Substitutions in a minibinder for a Phascolarctobacterium DUF2284 protein

The binder covers a surface of helices, strands and loops on a DUF2284 domain-containing protein from Phascolarctobacterium, where aromatic and aliphatic side chains lie beside arginines and lysines. Every structure and effect described here comes from a computer prediction, with nothing measured.

Target: MRNDECVSGLENIISKNSFMSLIFIRNEDFVYEERVQLNCFYCSRYNTKWTCPPKIPPINYKKIISEYNNLYILKYERNFQKEDFDVVRNESTNAIHRTLLQMEKFLYINNNSLAISFIGGSCKLCKNGCGKERCNNPGMARIPLEATGVNVIKTLENIGIKVQFPIKDRFYRYGLIAW

Starting binder, 64 residues: MTFEEFKNSPDYEEDKYQFAYFLDLMGLSAFGEDDDSDDDDYEFDNFPPVRLEQHFQEFLQYWN

Each candidate is compared with the parent sequence, the best design up to that point.

Is the Q18W, D24Y candidate a gain, a loss or neutral for binding?

Prediction: Loss. In the binder's second helix, tryptophan 18 still lies against target F165, P166 and I167 but lacks glutamine's hydrogen bond to the I167 backbone. Tyrosine 24 trades salt bridges with target R89 and R173 for hydrogen bonds to G121 and R173. Either change could be responsible.

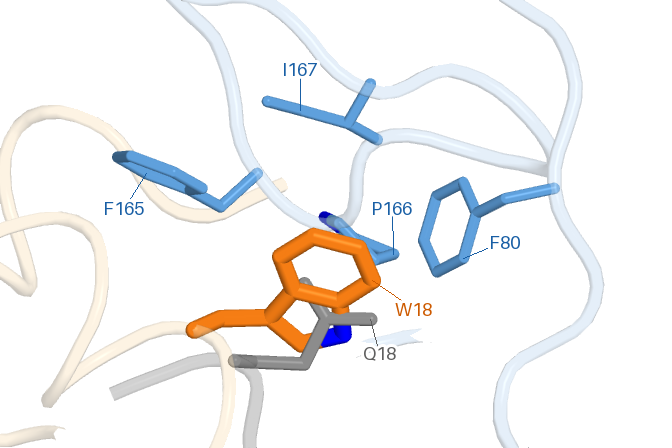
Q18W beside target F165, P166 and I167, with the old side chain gray, the new one orange and target residues blue. In every panel, a dashed line is a polar contact in that particular model; the text follows the consensus of the predictions, so the two can differ.

Suppose Y17I and D36E are introduced: what happens to binding?

Prediction: Probably little change. Binder Y17, in the second helix, touches target F80, K82, F85 and I167, while isoleucine reaches only F85. Loop position 36 loses its salt bridge to target K124. New backbone hydrogen bonds to target N39 and R45 may compensate.

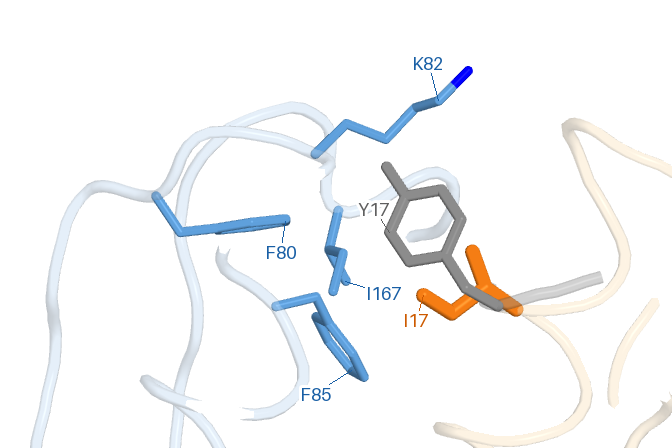
Y17I with target F80, K82, F85 and I167.

Do S29A and F59K raise binding?

Prediction: They don't; they lower it. Alanine at binder loop position 29 keeps serine's contact with target R45. In the third helix, lysine 59 gives up phenylalanine's contact with target F165, making lost aromatic packing the likelier cause.

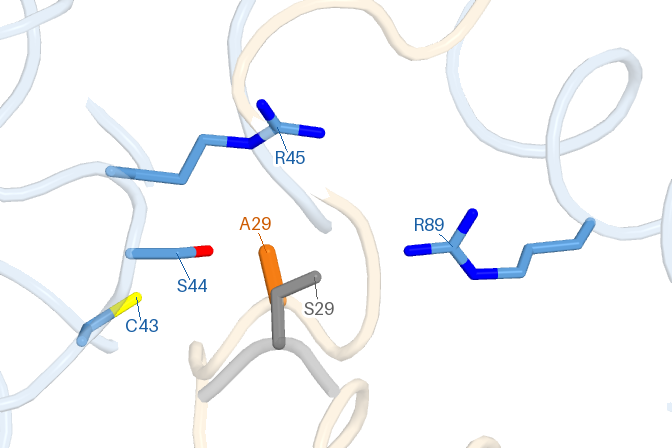
S29A with target C43, S44, R45 and R89.

Does L28A represent an improvement in binding?

Prediction: Yes, an improvement. This binder loop residue touches target N39 as either leucine or alanine. With the smaller side chain, binder M26 gains a backbone hydrogen bond to N39, and binder F31 and F47 meet target F85 and Y42, respectively. Less bulk may let the loop settle. L28A enters the parent sequence.

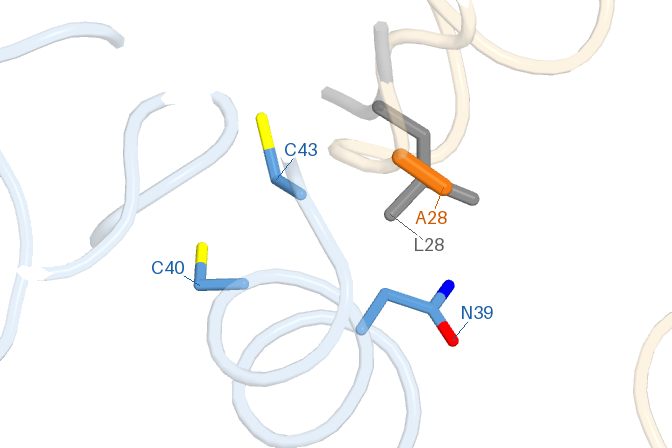
L28A with target N39, C40 and C43.

Would you say the N46R, F47I candidate improves on the parent sequence?

Prediction: Yes, it is a step forward. In the binder's long loop, N46 only grazes target Y42 and S44, whereas the longer arginine rests against S44. Isoleucine 47 largely gives up phenylalanine's contact with target Y42, and binder D35 gains packing against target K124. Their separate contributions are unknown, and both substitutions carry forward.

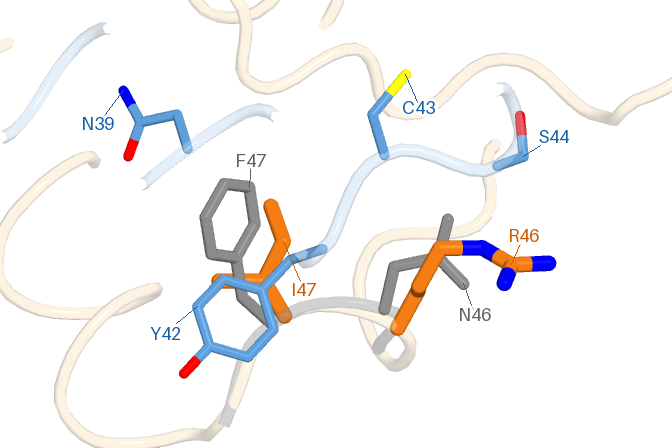
N46R and F47I with target N39, Y42, C43 and S44.

Gain, loss or neutral: which label fits Y17N with P48D?

Prediction: Neutral. Binder asparagine 17 retains only target F85 among tyrosine's partners, and loop aspartate 48 scarcely reaches target Y42, where proline sat snugly. A new backbone hydrogen bond between binder S29 and target S44 may offset these losses.

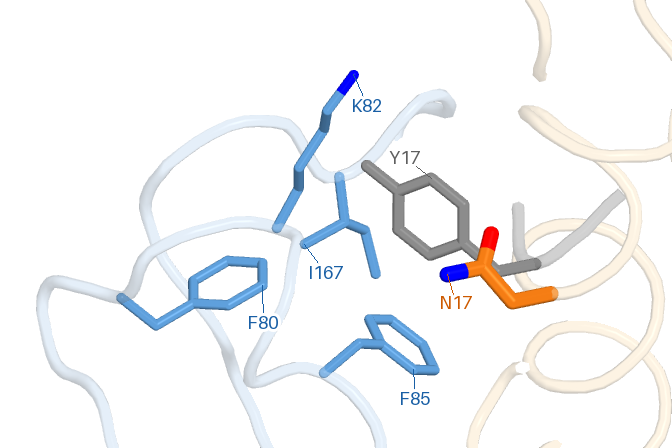
Y17N with target F80, K82, F85 and I167.

What would L25E do to binding?

Prediction: Probably very little. Binder L25, in the second helix, leans against target I153. Glutamate keeps that contact, adds target V152 and forms a salt bridge with R173. The cost of partly burying a charge may cancel the benefit.

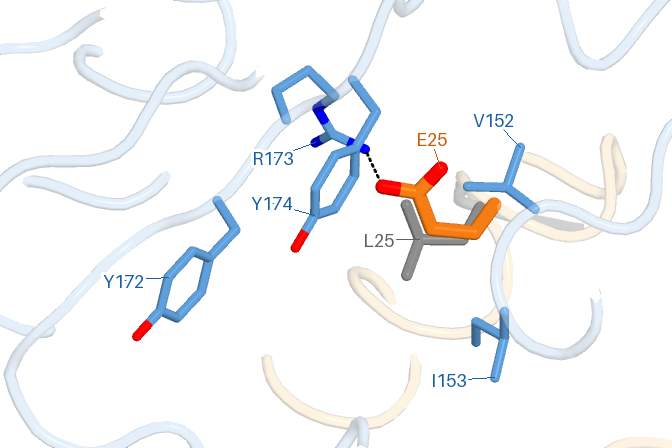
L25E with target V152, I153 and R173.

Do D35T and W63L strengthen binding?

Prediction: They don't; they weaken it. Binder loop residue D35 forms salt bridges with target R45 and K124 and hydrogen bonds with N90 and S122; uncharged threonine holds no lasting contact. Near the binder's end, leucine 63 keeps target F165 but loses tryptophan's contact with P166. Both losses plausibly matter.

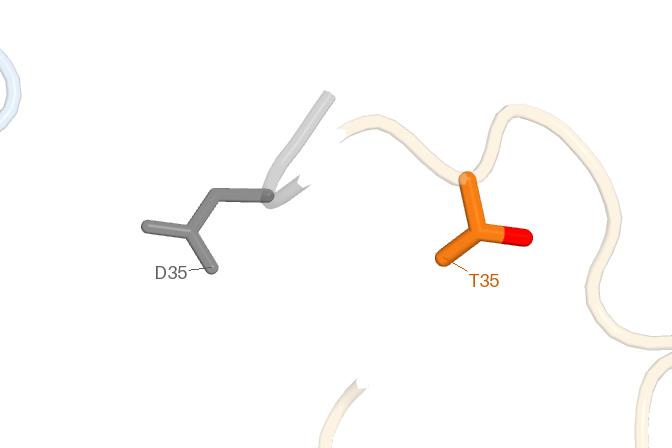
D35T, with the old binder laid onto the new pose and no target residue near enough to draw.

Is Y17I alone an improvement?

Prediction: No, a regression. Isoleucine again touches only target F85, and binder E14 and Q18 lose contacts with target K82 and I167, respectively. The smaller side chain seems to loosen this end of the helix. Its earlier pairing with D36E, in a different parent sequence, was predicted neutral, so context appears to matter.

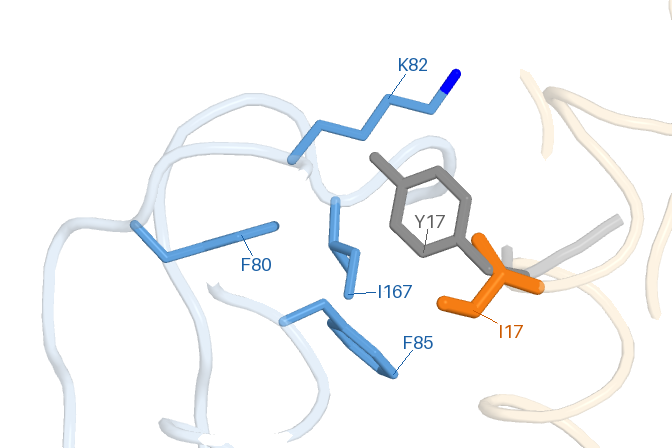
Y17I with target F80, K82, F85 and I167.

Would you expect Y17E with G32P to surpass the parent sequence?

Prediction: Yes, an improvement. Binder glutamate 17 also sheds tyrosine's broad packing, but keeps target F85 and forms a salt bridge with K82. Proline 32 preserves glycine's backbone hydrogen bond to target R45 and may stiffen the loop. Binder Y21 gains contacts with target R89, Y172 and R173. Neither substitution can be credited alone, and both join the parent sequence.

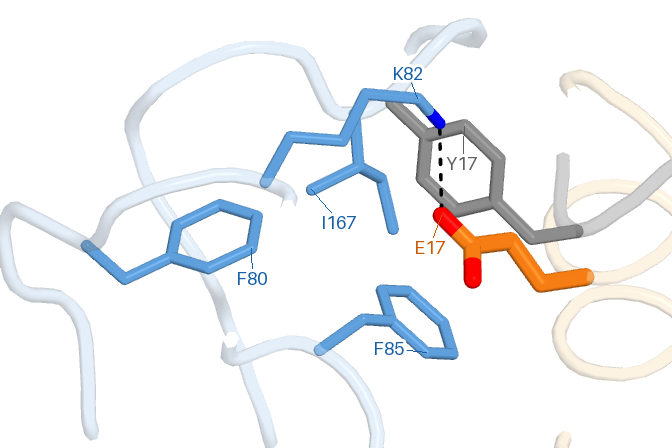
Y17E with target F80, K82, F85 and I167.

How should A28M with E43D be labelled: gain, loss or neutral?

Prediction: Neutral. Binder methionine 28 keeps alanine's contact with target N39 and adds Y42, while shortening loop residue 43 removes a marginal contact with target S44. Small size is apparently not the whole story at position 28.

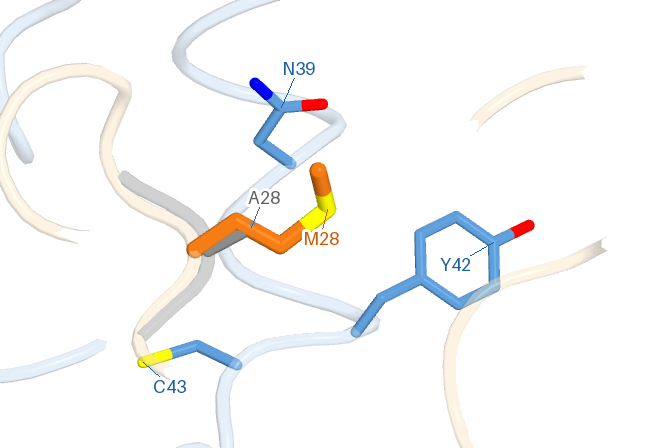
A28M with target N39, Y42 and C43.

Suppose the binder takes on D24E and F31M: how does binding respond?

Prediction: It likely stays much the same. Glutamate 24 keeps the salt bridge to target R173 and avoids aspartate's closeness to the like-charged E146. Loop methionine 31 keeps the backbone hydrogen bonds to target S44 and R45 and the contact with R89, but loses F85. The effects may balance.

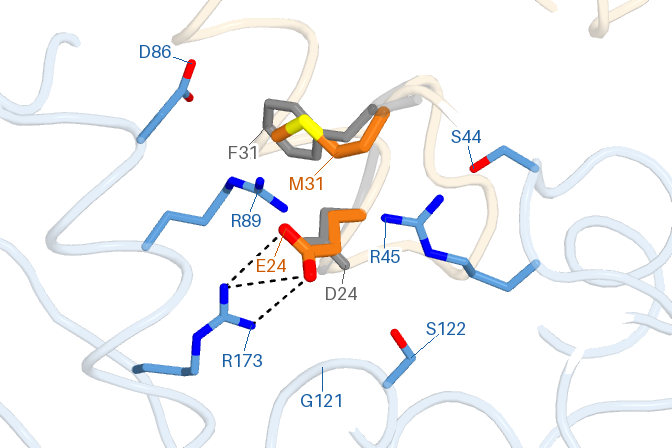
F31M and D24E with target S44, R45, R89 and R173.

Does S29N raise binding?

Prediction: It doesn't; binding is flat. Binder position 29 hydrogen-bonds to target S44 through its backbone, which serine and asparagine can do equally well.

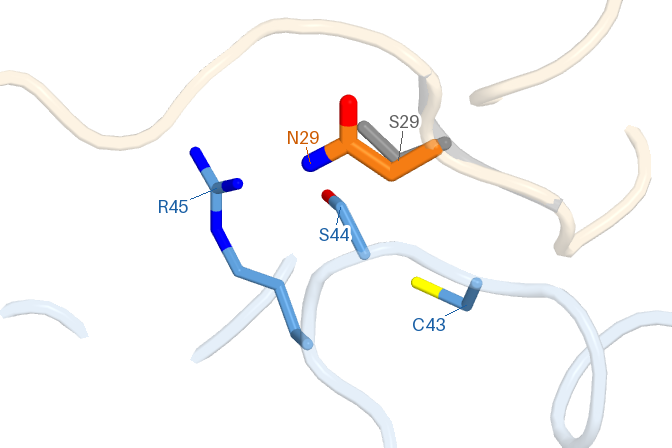
S29N with target C43, S44 and R45.

Does the Y21W, Y62W candidate represent an improvement?

Prediction: No, a regression. Binder Y21, in the second helix, nestles among target F85, R89, F165, I167, F171 and R173 and hydrogen-bonds to the Y172 backbone. Tryptophan keeps the surrounding packing but loses Y172. Tryptophan 62, in the third helix, retains tyrosine's contacts and adds packing with target F165, so the missing hydroxyl at 21 is the stronger suspect.

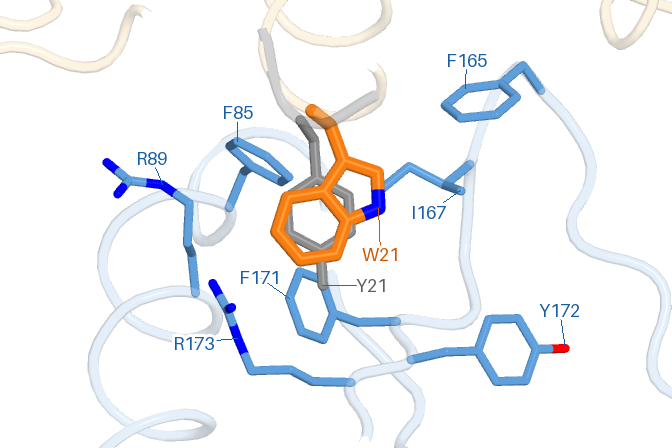
Y21W with target F85, F165, I167, F171 and Y172.

Could you tell me whether M26Y improves on the parent sequence?

Prediction: No, a step backward. At the end of the binder's second helix, tyrosine keeps methionine's backbone hydrogen bond to target N39 and its packing with N151, adding a hydrogen bond to N151 and contact with I153. These contacts do not explain the decline.

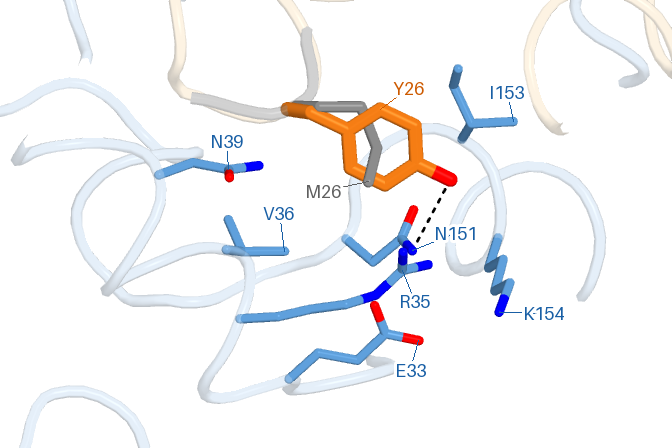
M26Y with target N39, N151 and I153.

Is N8Q a gain, a loss or neutral?

Prediction: Neutral. Neither amide at this position in the binder's first helix makes lasting contact with the target.

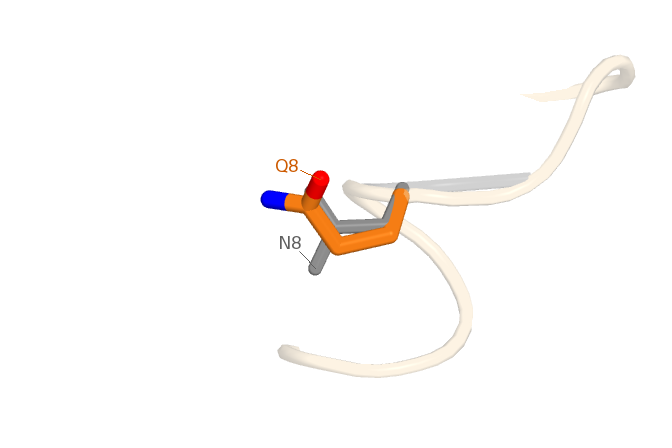
N8Q, with no target residue near enough to draw.

What happens to binding if K7R and S29N are introduced?

Prediction: Probably little change at all. Binder position 7, in the first helix, stays off the interface as lysine or arginine, and asparagine 29 again preserves the backbone hydrogen bonding to target S44.

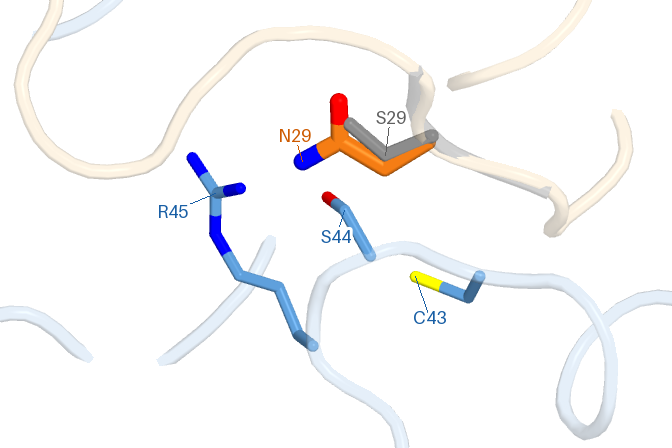
S29N with target C43, S44 and R45.

The best design overall carries Y17E, L28A, G32P, N46R and F47I. It is predicted to bind far better than the starting binder, with a confidently modelled interface.

Final binder: MTFEEFKNSPDYEEDKEQFAYFLDLMGASAFPEDDDSDDDDYEFDRIPPVRLEQHFQEFLQYWN

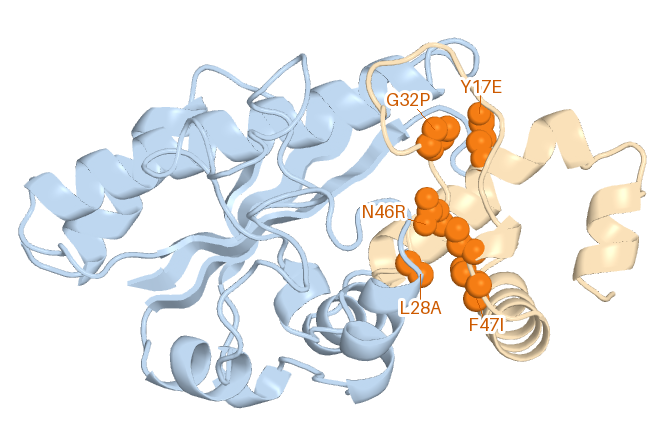
The final complex, with the target pale blue, the binder pale orange and side chains that differ from the start as orange spheres.

What does this target want from a binder? The predictions favor aromatic cover for target F165 and its neighbours, supplied by binder Y21, F22, F59 and W63, with the Y21 hydroxyl and Q18 amide bonding to target backbone. They favor acids facing the target's basic residues: binder position 17 at K82, 24 at R173, and 35 at R45 and K124. Along target N39 to R45, they favor a binder loop that offers backbone hydrogen bonds, with alanine over leucine at 28, proline at 32 in combination with E17, and arginine at 46 in combination with I47.

The predictions argue against tyrosine at binder position 26 and isoleucine alone at 17. From paired substitutions, they also caution against tryptophan at 18 or 21, lysine at 59, leucine at 63 and removing the charge at 24 or 35. Conservative changes at 7, 8 and 29 are expected to make little difference.